# Tuning a minibinder against the MGS-like domain of PurH

Our starting design is a 71-residue helical minibinder that lays its second helix across a hydrophobic patch on its target, with the first and third helices adding contacts nearby. The target is the MGS-like domain of the bifunctional purine biosynthesis protein PurH from *Prochlorococcus marinus* subsp. *pastoris*. Every structure and outcome here is computed, with no measurements behind it.

Target sequence: MSPLALVSVSDKKNIIPFCTELVEKFNYKILSSGGTAKHLMEAKIPVIKVADFTNSPEILGGRVKTLHPKIHGGILAKRTDEEHKKDIEAYDLELIELVVVNLYPFKKTVEKGSKWEDAIENIDIGGPSMIRSAAKNHKDVSVLV

Starting binder: MDEFEIDKNIDIARASKGNSRNLKVVIRFLLPDEKLFEKIVSKLSKIKEDDPNFEEKMEEVLELVKELASQ

This is the structural model for those sequences.
């Protein structure tokens, strides 16, 4: 069974060769959303969209994409913990072994003198949350930033 | 990749040593040169999971990766 890698990057430089190797050399399936997913699919890399994975659309203008129990449950579930195994089966969690995230460039946006509304909308929530979940479960999940 | 990012990714590799696939992905990220990567993979294949010196041998490989990535 192929392991699952969640890929969500704001800087898309070199992501195509990297994800090609993830699929072809390392046998990952790739889970992704938004512009990252579009970019990968244009390069003909097989991608599972987050919205299809969670069976939940992106909502609130994209503020809620990866903030979902199936995403964080897939990252946070300890693979050898018996109580977690019960939840994995009961809630049909699909496990995520690798998280690839580079953070949104909030500082650069603020330094350009953006309006207050633009600065607020550039606060990245999903990326840091996934990084924190992967770090908390570092024995089972690797994170590349 | 600067020295800070190399150190960070070496720490990630160290945390990944219980998952051979993930470890190799992190090392691949640190070593874009395919020949250097394959040399490291060969060294990793010689470290048995039940080796009494597993931790020491793994640290030796990670130090080599760090040195190669710094070039």
């Amino acid at each position: 069974m192929s392991p699952l890698a969640l890929v969500s990057v704001s800087d898309k430089k070199n992501i195509i060769p990297f994800c090609t190797e993830l699929v072809e050399k390392f046998n990952y399936k790739i889970l992704s959303s938004g512009g990252t997913a579009k970019h990968l699919m244009e390069a003909k890399i097989p991608v599972i969209k987050v919205a299809d994975f969670t069976n939940s659309p992106e909502i609130l203008g994209g503020r809620v994409k990866t903030l979902h129990p199936k995403i964080h449950g897939g990252i946070l579930a300890k693979r050898t913990d018996e109580e977690h195994k019960k939840d994995i089966e009961a809630y049909d969690l699909e496990l995520i072994e690798l998280v690839v995230v580079n953070l949104y460039p909030f500082k650069k946006t603020v330094e350009k003198g953006s309006k207050w509304e633009d600065a607020i909308e550039n606060i990245d929530i999903g990326g840091p949350s996934m990084i924190r979940s992967a770090a908390k479960n570092h024995k089972d999940v690797s994170v590349l930033v | 990749m600067d020295e800070f990012e190399i150190d960070k990714n070496i720490d990630i590799a160290r945390a990944s040593k219980g998952n051979s696939r993930n470890l190799k992905v992190v090392i691949r990220f640190l070593l874009p040169d395919e020949k250097l990567f394959e040399k490291i993979v060969s060294k990793l294949s010689k470290i048995k999971e039940d080796d009494p010196n597993f931790e020491e041998k793994m640290e030796e490989v990670l130090e080599l990766v760090k040195e190669l990535a710094s070039q």

On binder helix 2, Val25 nestles among target Phe18, Leu22, Phe26 and Tyr28, while Val26 and Phe29 cover target Leu144. Asn22 hydrogen-bonds to target Tyr28, Ser142 and the Glu97 backbone, and Arg28 forms a salt bridge with target Glu21. From helix 1, Ile12 rests on target Val143 and Ser16 hydrogen-bonds to target Ser142. Throughout, residues belong to the binder unless marked as the target's.

## Asn22Tyr + Arg28His

What Asn22Tyr + Arg28His does, basically, is sharply reduce predicted binding. The mutant has no reliable docked position, so only the old contacts can guide us. Tyrosine is probably too large to reproduce the hydrogen bonds of Asn22, and histidine, shorter than arginine and mostly uncharged, is a poor partner for target Glu21. Either change could be responsible. The starting sequence remains the working design.

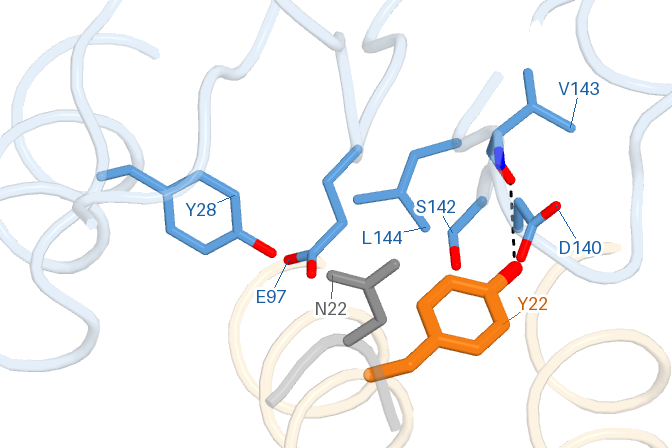
Asn22Tyr, with the old side chain in gray, the new one in orange, and target residues including Tyr28, Glu97 and Ser142 in blue. Throughout, dashed lines are the polar contacts of just the one model drawn; some don't hold up in repeat predictions, and the text doesn't count them.

## Val26Gly

The predicted binding verdict on Val26Gly: much worsened. Val26 leans on target Leu144, and without it the binder cannot be placed with confidence. Glycine has no side chain to bury and also tends to destabilize helices, so the cost may come from both lost packing and a floppier helix 2. Valine stays.

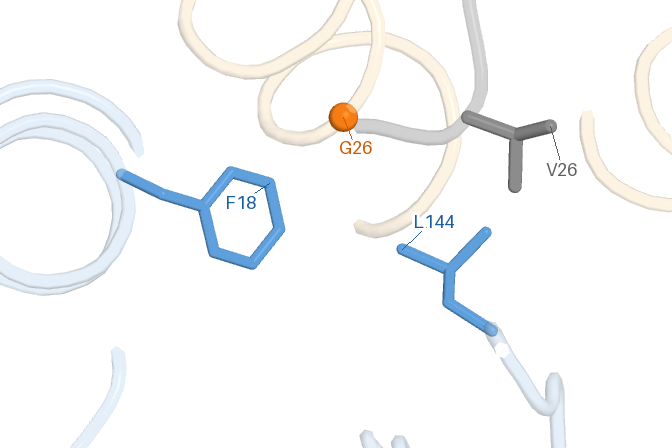
Val26Gly, laid onto the earlier design's pose, beside target Phe18 and Leu144.

## Lys8Ala + Val25Ala

Computed scoring of Lys8Ala + Val25Ala against the target places it far below the working design. No convincing complex emerges. Lys8, on helix 1, only grazes target Val145, whereas Val25 sits within a cluster of aromatic and aliphatic side chains. An underfilled pocket at position 25 is the likelier explanation, although the pair does not separate the two effects. Both changes are dropped.

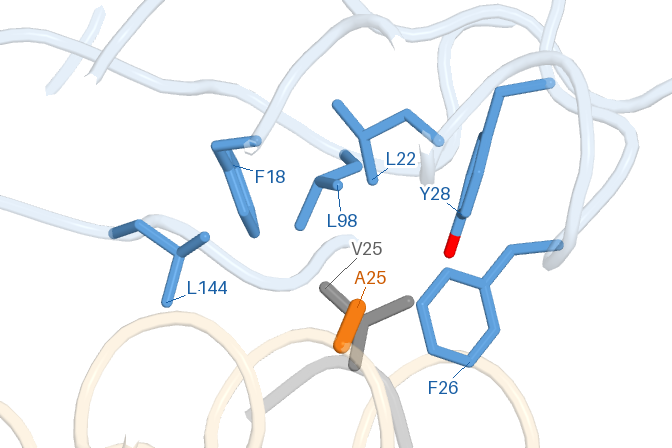
Val25Ala amid target Phe18, Leu22, Phe26 and Tyr28.

## Ala15Gly + Arg21Asp + Asn22Thr + Glu38Arg

The Ala15Gly + Arg21Asp + Asn22Thr + Glu38Arg combination greatly reduces predicted affinity for the target. Its binding mode is uncertain, and there are several suspects. Arg21 stretches over target Pro3, Phe26 and Tyr28, a reach that aspartate lacks. Threonine cannot offer the amide of Asn22, and Glu38Arg reverses the charge paired with target Lys25. Ala15 only brushes target His138, but glycine there may loosen helix 1. The working design is unchanged.

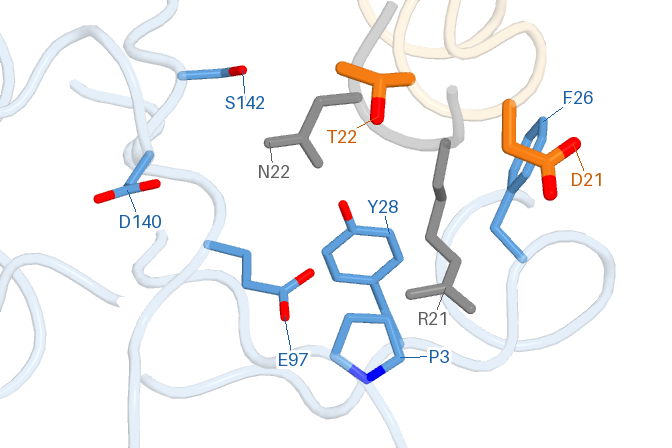
Arg21Asp and Asn22Thr near target Pro3, Phe26, Tyr28, Glu97 and Ser142.

## Ile12Ser

The binder bearing Ile12Ser is predicted to engage the target far more tightly than the working design does. Isoleucine simply rests against target Val143, while serine keeps that contact and hydrogen-bonds to the same residue's backbone. Nearby, Asn9 gains a hydrogen bond to the backbone of target Val145, and Ala15 settles onto target His138.

A small polar side chain seems to let helix 1 fit against the exposed backbone of this target strand. That apparently outweighs the costs: Asn19 loses its bond to target Glu97, Arg21 lets go of target Phe26, and Arg28 comes close to the like-charged target Lys25. This mutant becomes the working design.

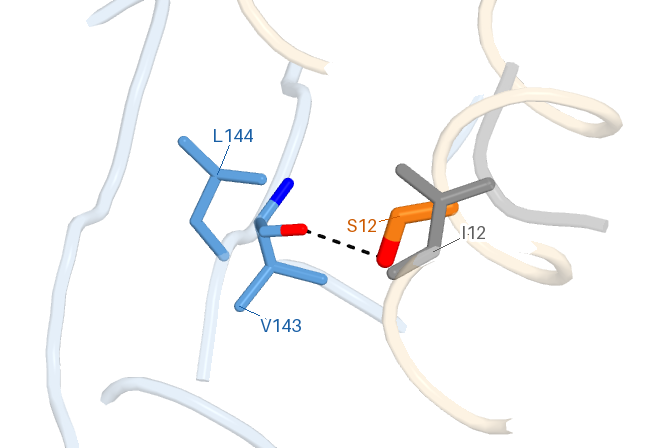
Ile12Ser next to target Val143 and Leu144.

## Asn9Phe + Asn22Ser

For the Asn9Phe + Asn22Ser mutant, the modelled interface binds far worse. Phe9 finds target Leu144 but cannot replace the hydrogen bond to the target Val145 backbone. Ser22 holds on to target Ser142 while losing target Tyr28 and Glu97, presumably because it is too short to bridge them. Asn19 regains its bond to target Glu97, but Phe29 slips off target Leu144. Neither change is kept.

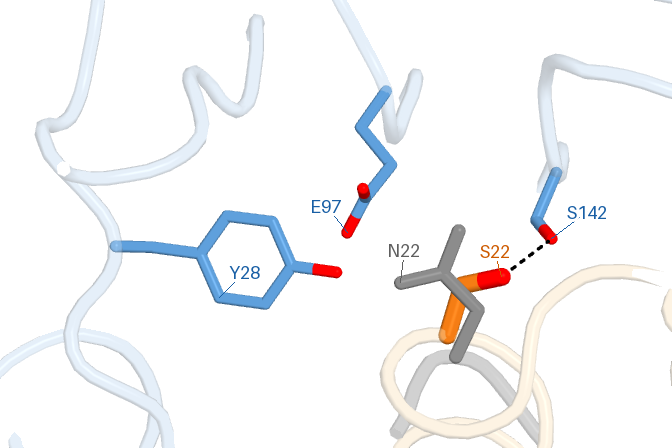
Asn22Ser with target Tyr28, Glu97 and Ser142.

## Ala15Asn + Phe29Tyr

What Ala15Asn + Phe29Tyr does is boost predicted binding. Asn15 lies against target His138, as alanine does. Tyr29 preserves the ring's contacts with target Phe18 and Leu144 and extends to target Val100. Elsewhere, Glu5 meets target Val145 and Arg21 returns to target Phe26. Tyrosine's longer reach is a plausible source of the gain, but the credit belongs to the pair, and both join the working design.

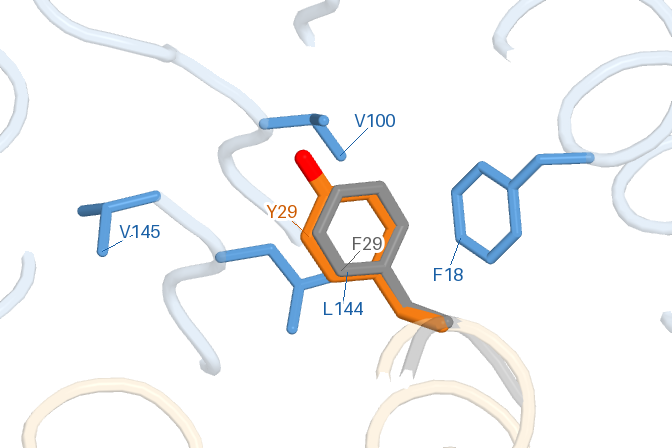
Phe29Tyr among target Phe18, Val100, Leu144 and Val145.

## Asn22His + Lys24Arg + Arg28Trp + Tyr29Gln

The computed verdict on Asn22His + Lys24Arg + Arg28Trp + Tyr29Gln: binding is greatly worsened. With this much of helix 2 rewritten, no trustworthy pose is found. Arginine might still lie on target Phe26 as Lys24 does, but tryptophan cannot form the salt bridge to target Glu21, and glutamine takes an aromatic ring out of the hydrophobic patch. Histidine may also fit poorly beside target Tyr28. The whole set is discarded.

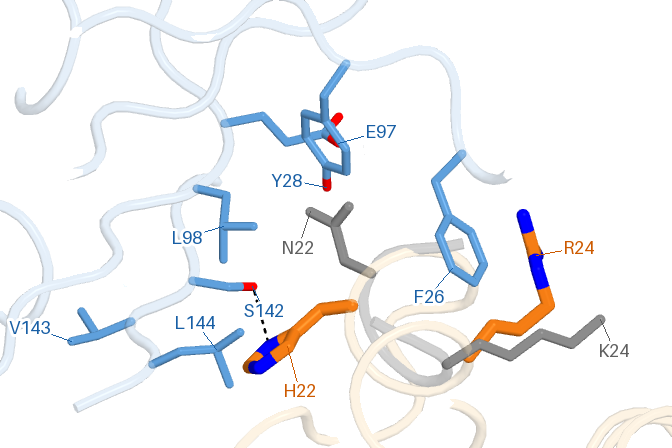
Asn22His and Lys24Arg near target Phe26, Tyr28, Glu97 and Ser142.

## Phe4Ala + Ser20Thr + Ile27Val + Leu36Lys

The prediction places Phe4Ala + Ser20Thr + Ile27Val + Leu36Lys about level with the working design. None of these positions makes lasting contact with the target, before or after, which probably explains the tolerance. New contacts appear elsewhere, including Pro32 against target Asn14, but bring no clear benefit. The changes are not carried forward.

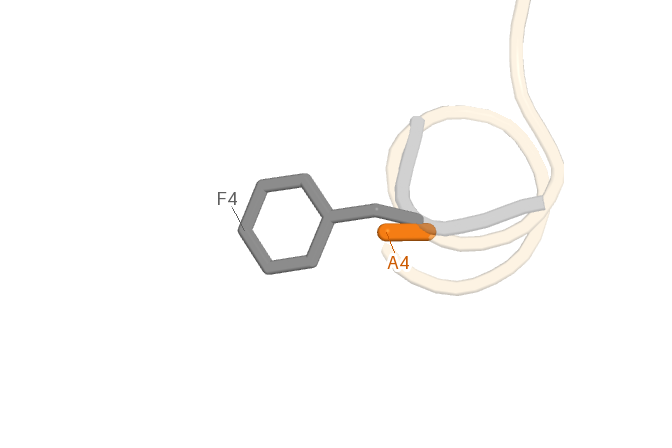
Phe4Ala, with no target residue close enough to draw.

## Ser16Ala

The Ser16Ala change is roughly neutral with respect to predicted affinity. Removing the hydroxyl breaks the hydrogen bond to target Ser142, which alanine only skims. That bond evidently adds little, perhaps because water serves both partners about as well or because alanine's preference for helices offsets the loss. The working design keeps serine.

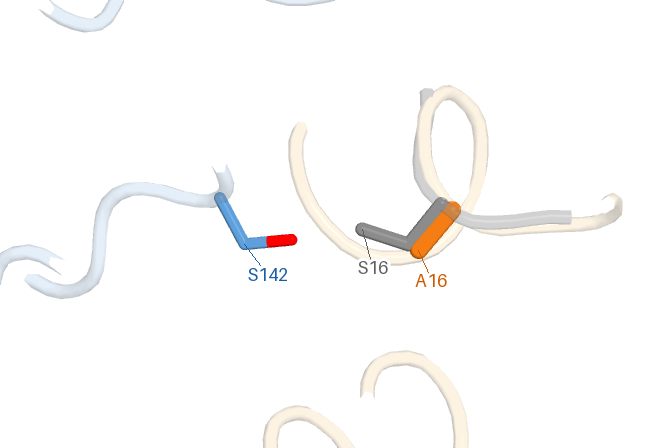
Ser16Ala beside target Ser142.

## Lys48Ser

The binder bearing Lys48Ser is expected to engage the target about as tightly as the working design does. Position 48 lies in a loop where neither lysine nor serine keeps in touch with the target, so there seems to be little to gain or lose. Lysine stays.

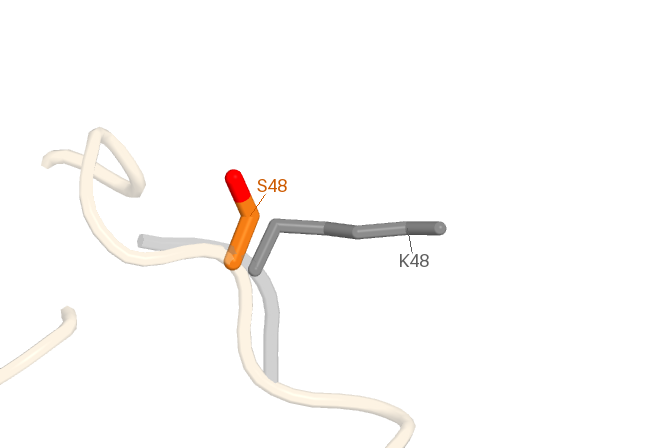
Lys48Ser, with no target residue near enough to show.

## Glu5Gln + Ser20Pro + Glu34Asp + Phe37Tyr

For the Glu5Gln + Ser20Pro + Glu34Asp + Phe37Tyr mutant, the interface is predicted to bind better. The changed residues' own contacts do not explain why. Gln5 rests on target Val145 just as glutamate does, and position 20 remains off the interface. On helix 3, position 37 trades a glancing contact with target Lys25 for one with target Phe26, while Asp34 ends up near the like-charged target Glu21.

The effect may be indirect, since Val25 now reaches target Leu98. Proline often suits the start of a helix and could adjust how helix 2 sits, but no mutant isolates it. All four changes enter the working design.

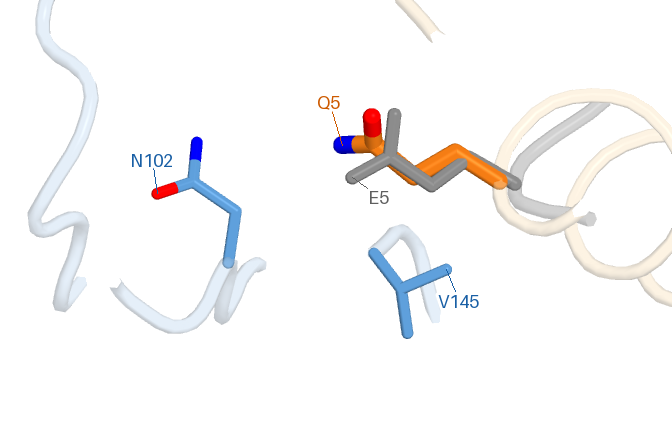
Glu5Gln near target Asn102 and Val145.

## Gln5Glu + Asn15Ala + Tyr29Phe + Tyr37Phe

The effect of Gln5Glu + Asn15Ala + Tyr29Phe + Tyr37Phe, which restores four starting residues, is to reduce predicted binding. Glu5 makes only slight contact with target Val145, and Val25 loses target Leu98. Ala15 still meets target His138, and Phe37 stays peripheral. Phe29 touches the same residues as tyrosine, including target Val100, so reach alone cannot establish an advantage for Tyr29. The working design keeps its four residues, whose individual contributions remain unresolved.

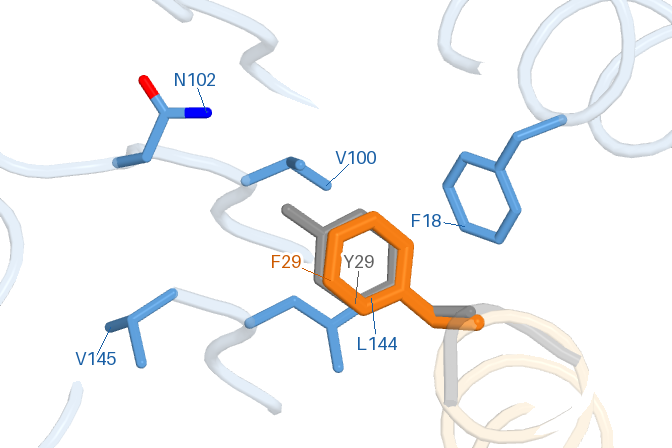
Tyr29Phe with target Phe18, Val100 and Leu144.

## Asn9Arg

The predicted binding verdict on Asn9Arg: worsened. Arginine still hydrogen-bonds to the backbone of target Val145 but gives up asparagine's packing against target Leu144. Gln5 also parts from target Val145, Asn15 from target His138, and Val25 from target Leu98. A compact side chain appears to make the backbone bond while letting its neighbours sit close. Asn9 is retained.

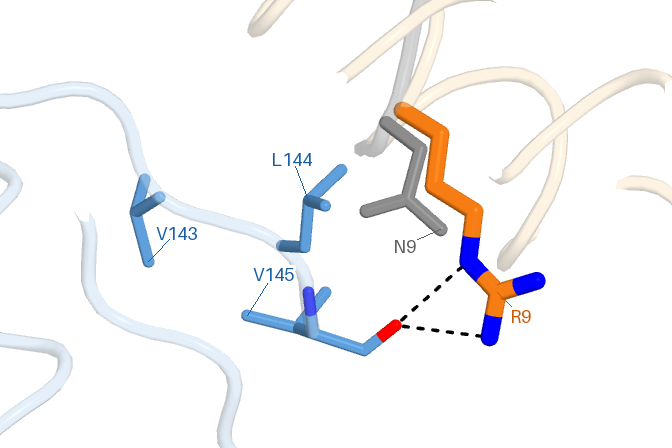
Asn9Arg alongside target Val143, Leu144 and Val145.

## Ser16Gly + Arg28Met

Computed scoring puts Ser16Gly + Arg28Met far below the working design. Methionine lies against target Phe18, Glu21 and Phe26 but forfeits the salt bridge. Gly16 loses touch with target Ser142, and Asn22 loses its bond to the target Glu97 backbone. Because Ser16Ala is tolerated, the missing hydroxyl is an unlikely cause. The lost charge pair, a helix loosened by glycine, or both are better candidates. Neither change is adopted.

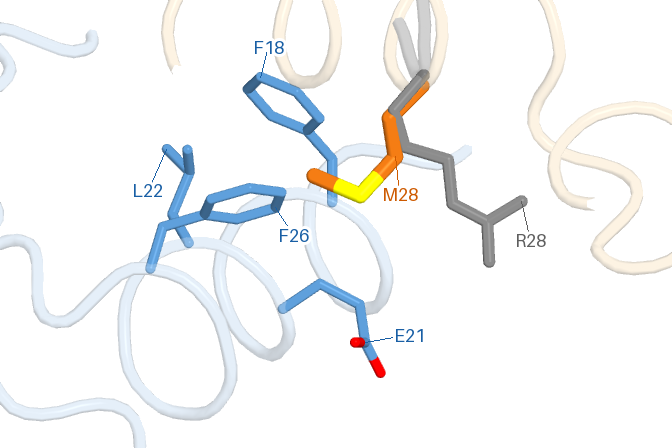
Arg28Met facing target Phe18, Glu21, Leu22 and Phe26.

## Gln5Glu + Asn15Gln + Asn22Phe + Lys24Gln

The Gln5Glu + Asn15Gln + Asn22Phe + Lys24Gln combination strongly reduces modelled affinity. Phe22 presses against target Leu98 and Ser142 but makes none of asparagine's hydrogen bonds, which may leave polar target groups covered and unpaired. On helix 1, Glu5 eases off target Val145 and Gln15 leaves target His138. New hydrogen bonds, from Gln24 to target Lys25 and from Tyr29 to the target Val145 backbone, apparently fail to compensate. The working design stands.

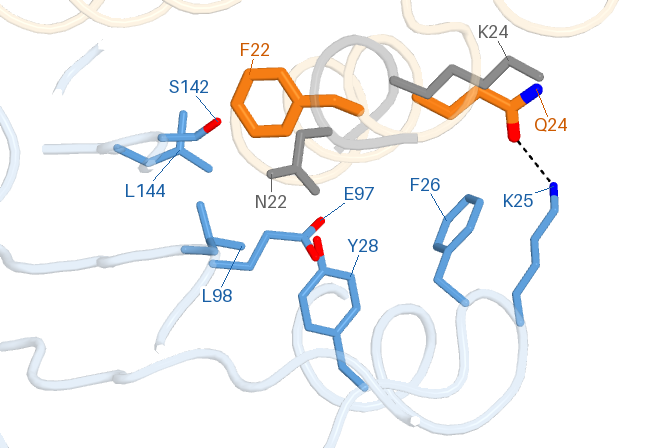
Asn22Phe and Lys24Gln near target Lys25, Phe26, Tyr28, Leu98 and Ser142.

## The final design

The best design overall is Glu5Gln + Ile12Ser + Ala15Asn + Ser20Pro + Phe29Tyr + Glu34Asp + Phe37Tyr. It is predicted to bind far better than the start, with a confidently modelled interface.

Final binder: MDEFQIDKNIDSARNSKGNPRNLKVVIRYLLPDDKLYEKIVSKLSKIKEDDPNFEEKMEEVLELVKELASQ

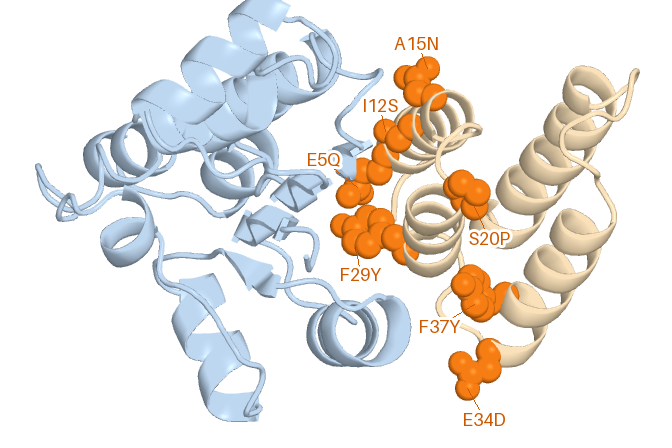
The whole final complex, with the target in pale blue, the binder in pale orange, and side chains that differ from the start as orange spheres.

## What this target wants from a binder

The predictions favor a helix that fills the hydrophobic patch: Val25 among target Phe18, Leu22, Phe26 and Leu98, Val26 on target Leu144, and an aromatic ring at position 29, tyrosine in the best design. Along the target backbone from Val143 to Val145, they favor compact hydrogen-bonding side chains. Ser12 and Asn9 each have the support of a single-change comparison.

At the rim of the patch, they favor Asn22 bridging target Tyr28, Glu97 and Ser142, and Arg28 pairing with target Glu21. Every mutant that replaces either fares far worse, though always with other changes present. Arg21 over target Pro3, Phe26 and Tyr28 also looks worth keeping, on thinner evidence. There is more freedom at position 16, which accepts alanine, and at positions off the interface such as 48.

The predictions argue against glycine in the contacting helices, shrinking the central valines, bulky side chains at positions 9 and 12, and trading the polar interactions of Asn22 or Arg28 for extra hydrophobic contact.